Engineer: The target is the crossover junction endodeoxyribonuclease RusA from Pseudomonas sp. RIT 411: MTEILLPWPPSNNTYYRRVGAKTLISEKGRQYTRVVTQLCVVAKLARRDGRLQVVITACPPDRRQRDLDNMLKGLLDALTHGGAWIDDSQIDDLRIVRGPVTAGGTVSIQIEEISA

The starting nanobody, numbered sequentially along its chain, is: DVQLVESGGGLVQPGGSLRLSCAASESIFINGEIAWYRQGPGEQRELVAVIMPSGSTQYADSVKGRFTISRDNAKNMVYLLMSNLRPEDTAVYYCNRLDDGPWGQGTQVTVSS

In silico complex, binder last:
């Protein structure tokens, strides 16, 4: 099992921007991805080709109401780019839970290979 | 536009301790992830410790349990307390923002008997 702590991600609306029919990563999305990539290197995440269980604990920065999945697509995209896995289609078991309010916000990512 | 100045390096014997300091501009320090990196002779710069705005920390395995990163927001300072130093910790140490920033001069740490 591998665990990594990340900063609070931008919402999906902030992580991406639309240009015509295309969806592109915004400047804020690129900044977040650079941070995630460096944290993945520190954690020595290796790209695995197996099936994965991923548990995300989202600890928001304040008590405002937020849909739990508002940042999920951008977060998973950043983790894929950072080398947490080869492709997020490897994830067979994805759980996201709301954690306690934490100043600045954070997300905890736990990754485990599922036995064949 | 980031101004980070490293200090506190020196020569210590194996097993010794040092505390490095990083003075940061207030705007970057308040909202940013700050990290310590090191570059040994002939090596690439490597990330050794990170502190997030939340106070959460992460460490490279090579320093985990021996190094402690901390911050003092009132003084705009980030510290790296290095304990039980080994010769392989010899490097120039730099602080920087995790997502951007020009590199400072760094501070030399030499661990030698």
């Amino acid at each position: 099992m591998t665990e990594i702590l990340l900063p609070w991600p931008p919402s999906n609306n902030t992580y991406y921007r639309r240009v015509g029919a295309k969806t592109l990563i915004s400047e804020k999305g690129r900044q977040y991805t650079r941070v995630v990539t460096q944290l993945c290197v520190v954690a020595k995440l290796a790209r695995r080709d197996g099936r994965l269980q991923v548990v995300i604990t989202a600890c928001p920065p304040d008590r405002r109401q937020r849909d739990l999945d508002n940042m999920l697509k951008g977060l998973l995209d950043a983790l894929t780019h950072g080398g947490a896995w080869i492709d997020d289609s490897q994830i067979d078991d994805l759980r996201i839970v709301r954690g306690p309010v934490t100043a600045g916000g954070t997300v905890s990512i736990q990754i485990e290979e599922i036995s064949a | 536009d980031v101004q980070l100045v490293e200090s506190g390096g020196g020569l210590v014997q194996p097993g010794g301790s040092l505390r490095l300091s990083c003075a940061a501009s207030e705007s970057i320090f308040i909202n940013g992830e700050i990290a310590w990196y090191r570059q040994g002779p002939g090596e690439q710069r490597e990330l050794v410790a990170v502190i997030m705005p939340s106070g959460s920390t992460q460490y490279a395995d090579s320093v985990k349990g021996r190094f402690t990163i901390s911050r003092d927001n009132a003084k705009n300072m980030v510290y790296l307390l290095m304990s039980n130093l080994r010769p392989e910790d010899t490097a120039v140490y730099y602080c920087n923002r995790l997502d951007d920033g020009p590199w400072g001069q760094g501070t030399q740490v030499t661990v030698s008997s």

Analyst: All structures and binding effects here come from computation, not measurement.

Engineer: With L to V at position 98, does the nanobody bind less or more avidly?

Analyst: Less avidly, the prediction says. L98, in CDR3, rests against the target's helical residues V35, Q38 and L39, and its backbone hydrogen-bonds to Q38. With valine, no reliable complex emerges. It is still hydrophobic, but probably too short to fill that space. The starting design remains the parent sequence.

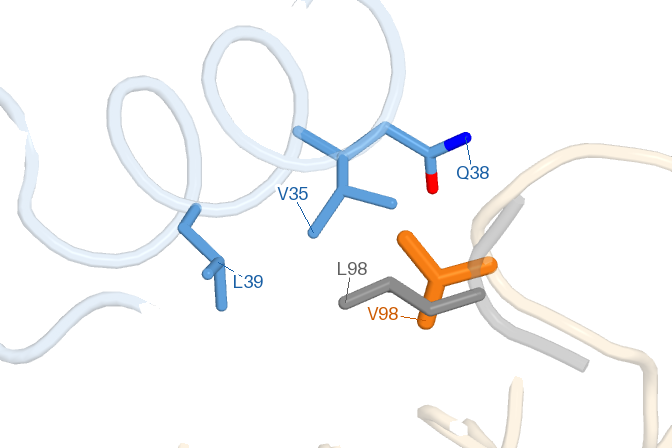
L to V at binder position 98 near target V35, Q38 and L39, with the old side chain gray, the new one orange and target residues blue. Only one of the repeated predictions is pictured each time, with dashes for its possible hydrogen bonds; the text goes by what most predictions agree on, which may be fewer bonds.

Engineer: What does P to I at position 53 do to affinity?

Analyst: It raises the predicted affinity. In CDR2, proline only grazes A103 in a target loop, whereas isoleucine settles against neighboring G104. Glycine leaves its backbone exposed, and a longer nonpolar side chain may cover it better. This becomes the parent sequence.

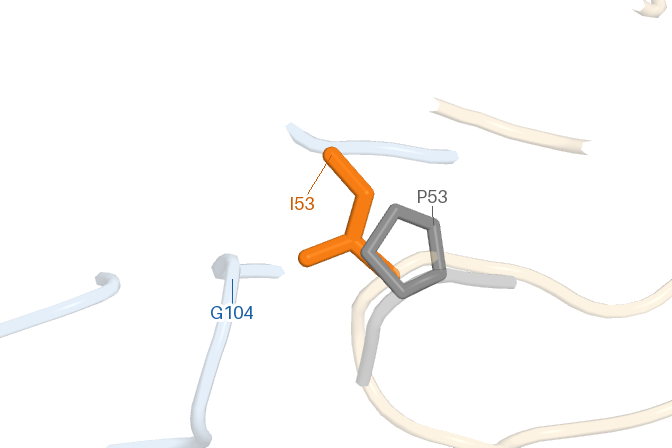
P to I at binder position 53, beside target G104.

Engineer: Do I to V at position 53, S to I at position 54 and L to D at position 98 together do anything to binding?

Analyst: Yes, they greatly weaken predicted binding, leaving no trustworthy placement. In the parent sequence, I53 meets target G104, S54 brushes T102 and A103, and L98 sits on the helix. Putting a charge against nonpolar V35 and L39 is a plausible cause, but this design cannot separate the three mutations. None is kept.

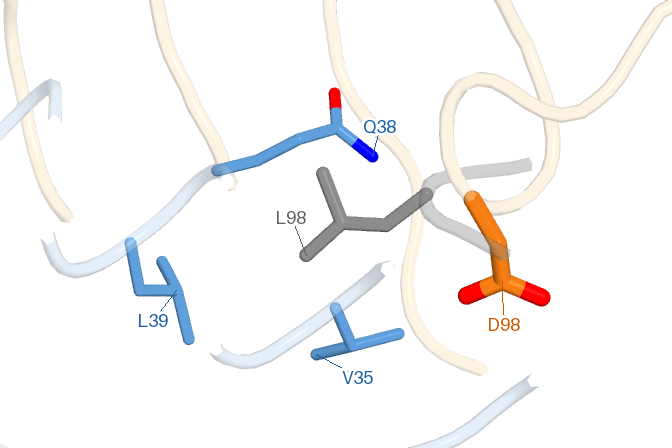
L to D at binder position 98, overlaid on the earlier design's pose, with target V35, Q38 and L39.

Engineer: Can M to R at position 52 be regarded as beneficial?

Analyst: No, it is predicted to be detrimental. M52, in CDR2, lies against L6 and P7 of a target strand. Arginine trades those contacts for contact with L5 and a hydrogen bond to its backbone, while binder Q58 loses its own bond there. Gains elsewhere, including a salt bridge from binder D100 to target R34, do not compensate. This patch seems to prefer nonpolar cover, so methionine stays.

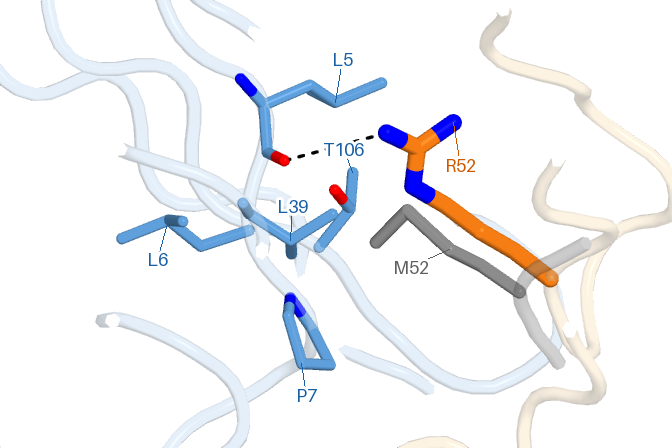
M to R at binder position 52, with target L5, L6, P7, L39 and T106.

Engineer: Would D to A at position 99 bind weaker than the parent sequence, or stronger?

Analyst: Stronger, by the prediction. This CDR3 aspartate only skims target Q31, R34 and V35. With alanine, the backbone hydrogen-bonds to R34. Removing a charge that has no firm partner may let the loop sit more comfortably against the helix. A99 is carried forward.

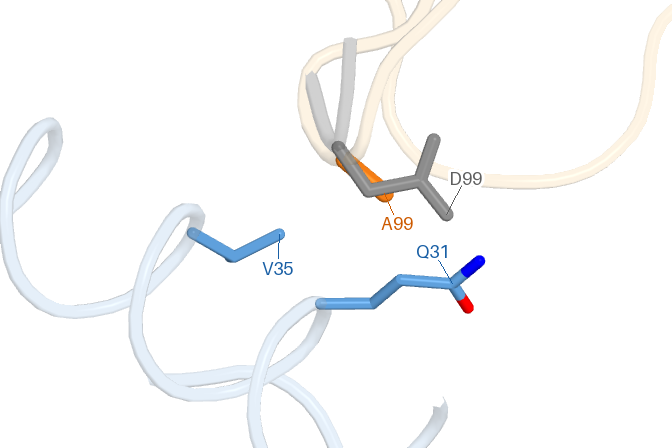
D to A at binder position 99, near target Q31 and V35.

Engineer: Does L to R at position 98 make a better binder?

Analyst: No, a far poorer one in the model, with no dependable binding arrangement. Arginine has the length valine lacks, but would bring a charge to where leucine meets target V35 and L39. The site appears to need both fit and nonpolar character. Leucine stays.

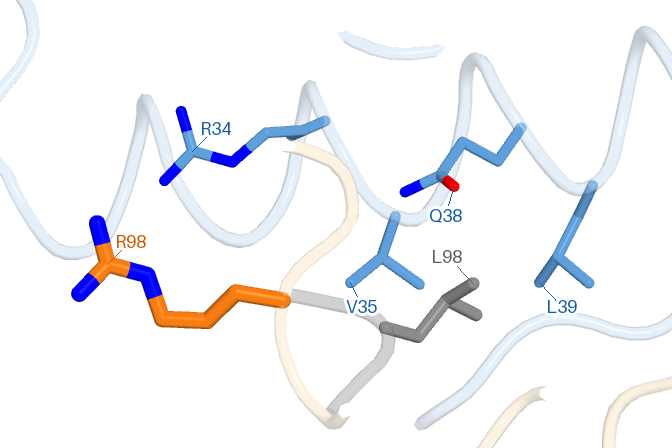
L to R at binder position 98, overlaid on the earlier design's pose, with target R34, V35, Q38 and L39.

Engineer: Is binding less or more avid with D to I at position 100?

Analyst: Less avid, as computed. CDR3's D100 forms a salt bridge with target R34, while isoleucine leans on Q31 and V35 instead. Binder Y37 gains contact with target Q38, but L98 loses its side-chain packing with Q38 and L39, and A99 loses its bond to R34. That disturbance of the neighbors may be the main cost. The parent sequence stands.

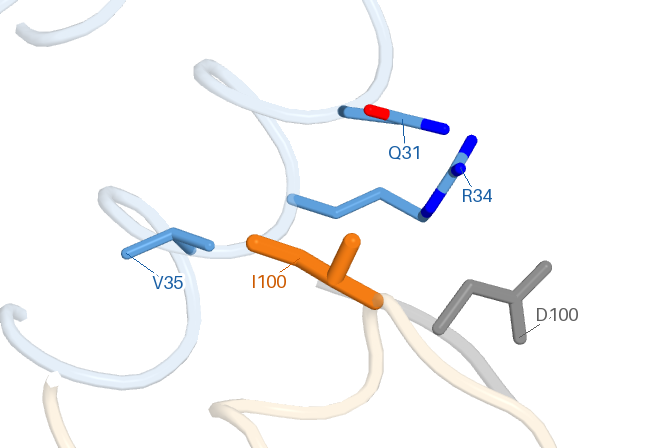
D to I at binder position 100, with target Q31, R34 and V35.

Engineer: What do V to L at position 50, I to L at position 53 and S to G at position 56 do to affinity?

Analyst: Together they lower the predicted affinity. Within CDR2, L50 still meets target L39 and L53 still meets G104, while G56 gives up serine's faint touch on L5. Binder L98 also loses target L39, possibly crowded by the larger L50, though no mutation is isolated. All three are dropped.

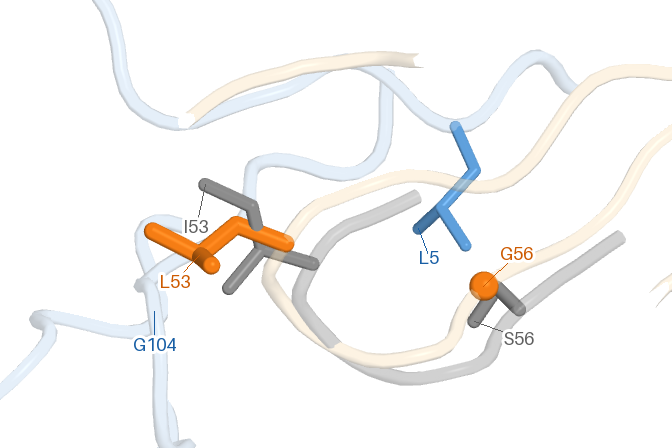
I to L at binder position 53 and S to G at position 56, with target L5 and G104.

Engineer: Does Y to M at position 59 do anything to binding?

Analyst: Yes, it weakens binding in the model. Either side chain at this CDR2 position makes only glancing contact with target V42, so the contacts do not explain the loss. Tyrosine stays.

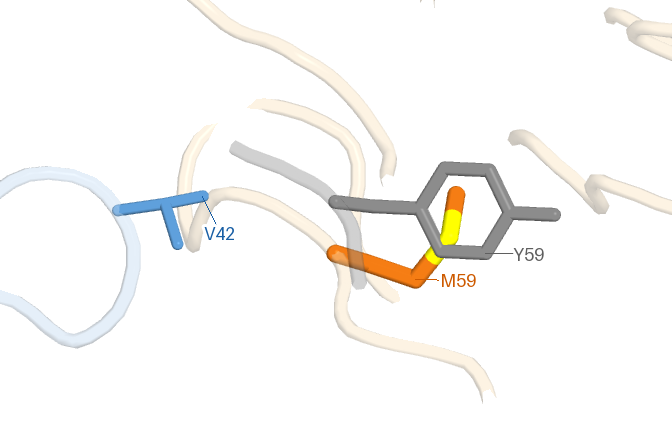
Y to M at binder position 59, near target V42.

Engineer: Is Q to T at position 58 beneficial for engaging the target?

Analyst: No, it is predicted to be inconsequential. CDR2's Q58 hydrogen-bonds to the backbone of target L5. The shorter threonine lies against L39 and V42 instead, apparently an even trade of a polar bond for nonpolar contact. The parent sequence keeps glutamine.

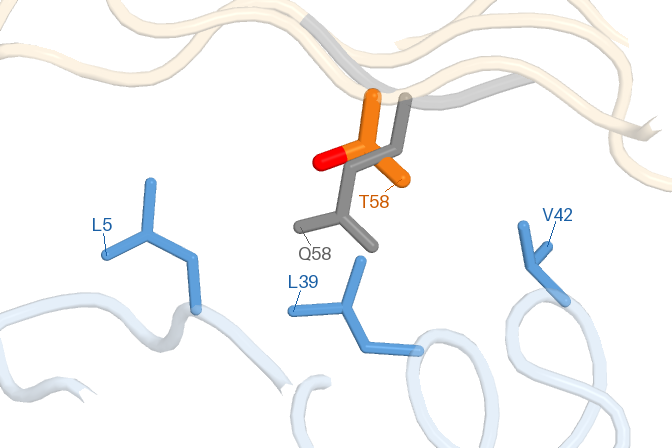
Q to T at binder position 58, with target L5, L39 and V42.

Engineer: Would M to F at position 52 bind weaker or stronger?

Analyst: Stronger is the expectation. Phenylalanine covers the same target residues as methionine here: L5, L6 and P7. Its rigid, flat ring probably fits that nonpolar strand more snugly, and the design improves even though binder A99 loses its bond to target R34. F52 joins the parent sequence.

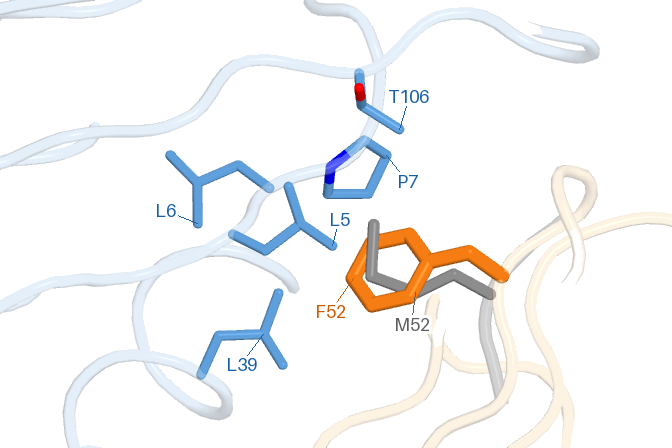
M to F at binder position 52, with target L5, L6, P7, L39 and T106.

Engineer: Is the version with E to L at position 33 a better binder?

Analyst: No, it is modelled as a poorer one. Leucine touches target P7, just as this CDR1 glutamate does. The losses are in CDR2: I53 leaves target G104, and S54 loses a backbone-to-backbone hydrogen bond with A103. Position 33 may influence how that loop sits. Glutamate stays.

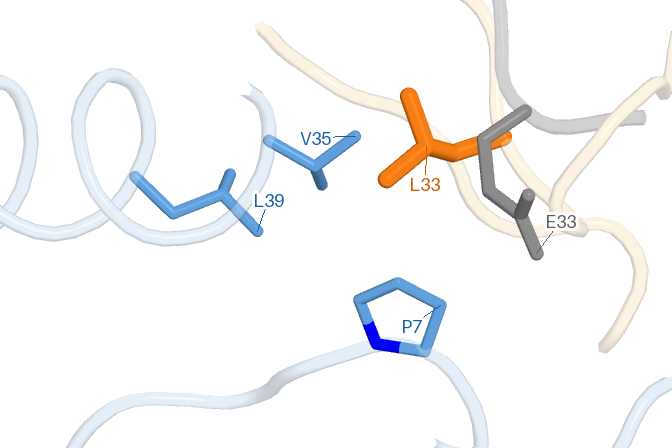
E to L at binder position 33, with target P7, V35 and L39.

Engineer: Does D to W at position 100 bind less or more avidly?

Analyst: About equally avidly, as predicted. Tryptophan replaces the salt bridge to target R34 with packing against R34 and Q38, while binder S54 loses its bond to target A103. The broad ring may make up for those losses, so the salt bridge looks replaceable. The parent sequence is unchanged.

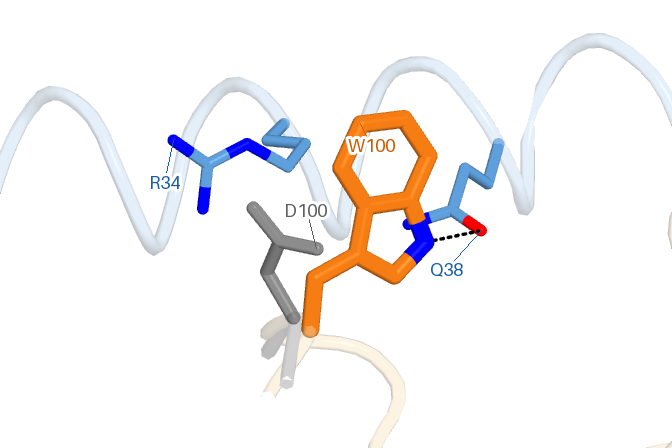
D to W at binder position 100, with target R34 and Q38.

Engineer: What does L to D at position 98 do to affinity on its own?

Analyst: It sharply lowers the predicted affinity, and no credible complex forms. Leucine covers target V35 and L39 and bonds through its backbone to Q38. A short, charged aspartate is likely a poor match for that nonpolar surface. This mutation could by itself account for the earlier triple mutant's result, and it is discarded.

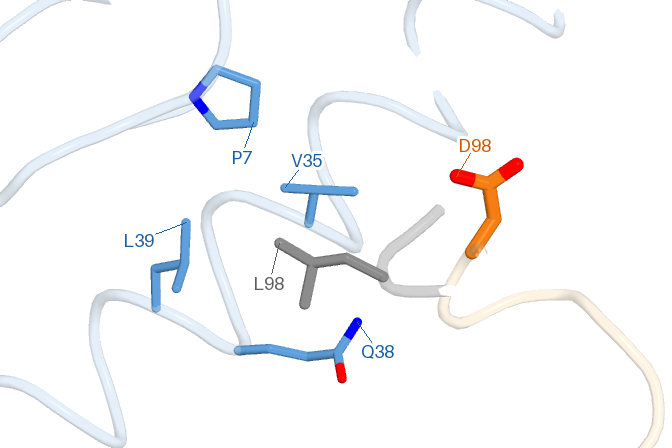
L to D at binder position 98, overlaid on the earlier design's pose, with target P7, V35, Q38 and L39.

Engineer: Does E to I at position 33 do anything to binding?

Analyst: Yes, it weakens predicted binding. As with leucine, contact with target P7 survives, but binder I53 and S54 lose their hold on target G104 and A103. Both branched nonpolar replacements seem to unsettle CDR2 in this parent sequence, which keeps E33.

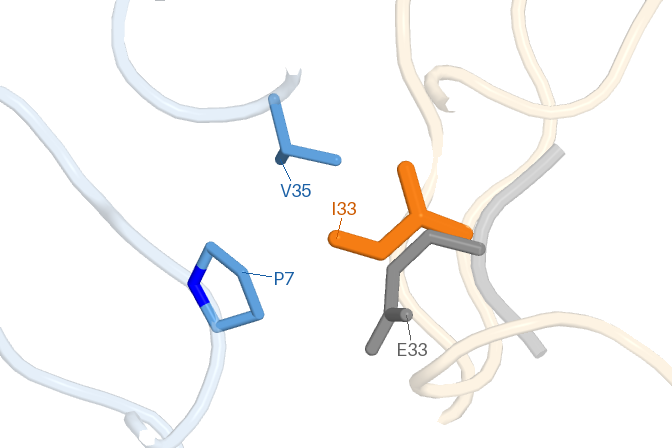
E to I at binder position 33, with target P7 and V35.

Engineer: Can I to R at position 53 be regarded as beneficial?

Analyst: No, it is computed to be detrimental. Arginine still reaches target G104, so the contacts alone do not show why. A flexible, charged side chain that gains no polar partner may simply suit this loop less well. Isoleucine stays.

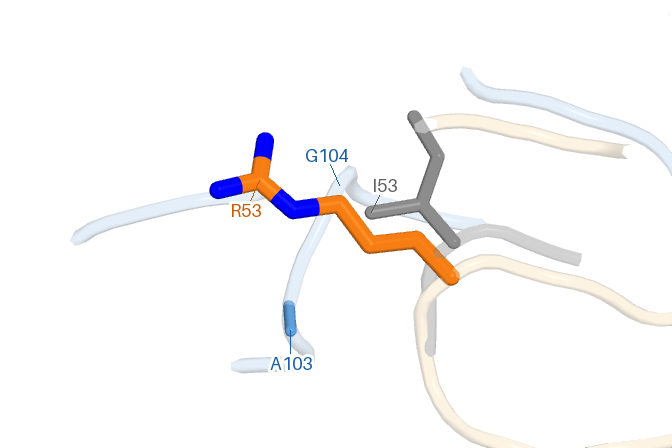
I to R at binder position 53, with target A103 and G104.

Engineer: Would G to Y at position 32, E to I at position 33 and D to G at position 100 together bind weaker or stronger?

Analyst: Probably neither; the predictions are roughly equal. CDR1 position 32 has no lasting target contact before or after, I33 keeps target P7, and G100 gives up the salt bridge to R34. Since I33 alone is unfavorable, the other mutations apparently offset it, though the contacts do not reveal how. None is adopted.

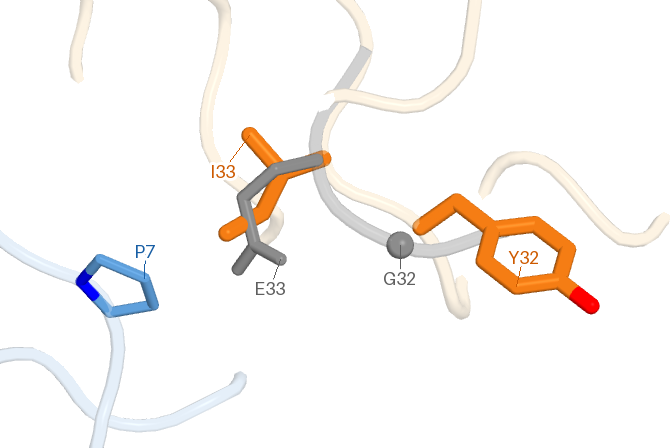
E to I at binder position 33 and G to Y at position 32, with target P7.

Engineer: Do G to N at position 32, Q to I at position 58 and D to W at position 100 make a better binder?

Analyst: Yes, a better one in the prediction. Neither N32 nor W100 holds a consistent target contact, and the salt bridge to target R34 is gone. I58 exchanges glutamine's packing and hydrogen bond at target L5 for light touches on L5, L39 and V42. These contacts do not explain the gain. W100 alone is neutral, and the other two are not isolated, so all three enter the parent sequence with shared credit.

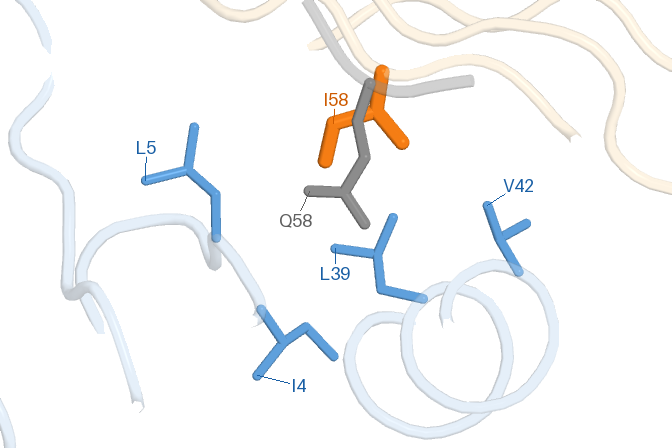
Q to I at binder position 58, with target I4, L5, L39 and V42.

Engineer: With S to H at position 54, is binding less or more avid?

Analyst: About equally avid in the model. Serine's backbone hydrogen-bonds to that of target A103, while histidine lies against T102, A103 and T106 instead. The wider contact seems only to balance the lost bond, so serine stays.

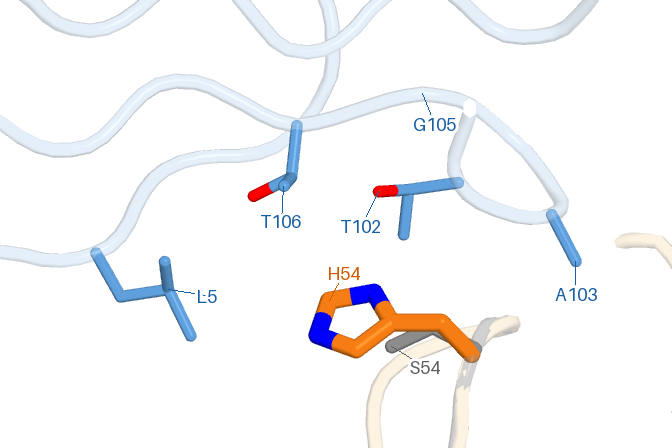
S to H at binder position 54, with target L5, T102, A103, G105 and T106.

Engineer: Which design is best overall?

Analyst: The one carrying N32, F52, I53, I58, A99 and W100. It is predicted to bind far better than the start, with a confidently modelled interface: DVQLVESGGGLVQPGGSLRLSCAASESIFINNEIAWYRQGPGEQRELVAVIFISGSTIYADSVKGRFTISRDNAKNMVYLLMSNLRPEDTAVYYCNRLAWGPWGQGTQVTVSS

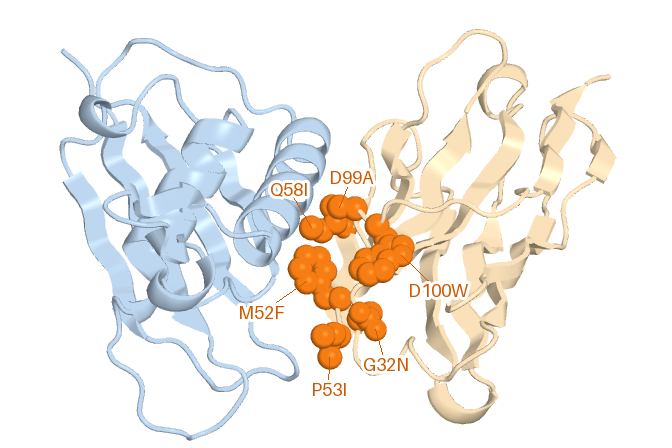
The final complex, with the target pale blue, the binder pale orange and side chains that differ from the start as orange spheres.

Engineer: What does this target want from a binder?

Analyst: The predictions favor well-fitted nonpolar side chains at three sites: leucine at binder position 98 against the target helix at V35 and L39, phenylalanine at 52 over the strand from L5 to P7, and isoleucine at 53 against the loop at A103 and G104.

Around these, binder E33 meets target P7, and S54 bonds through its backbone to A103. The framework contributes too: Y37 hydrogen-bonds to target Q38, L47 lies against Q38 and V42, and D61 forms a salt bridge with K44. Alanine is favored over aspartate at binder position 99. Positions 54, 58 and 100 allow some variation, and the salt bridge to target R34 is dispensable.

The predictions argue most strongly against a charge at binder position 98. They also disfavor shortening it to valine, placing arginine at 52 or 53, and making lone changes to leucine or isoleucine at 33, methionine at 59 or isoleucine at 100.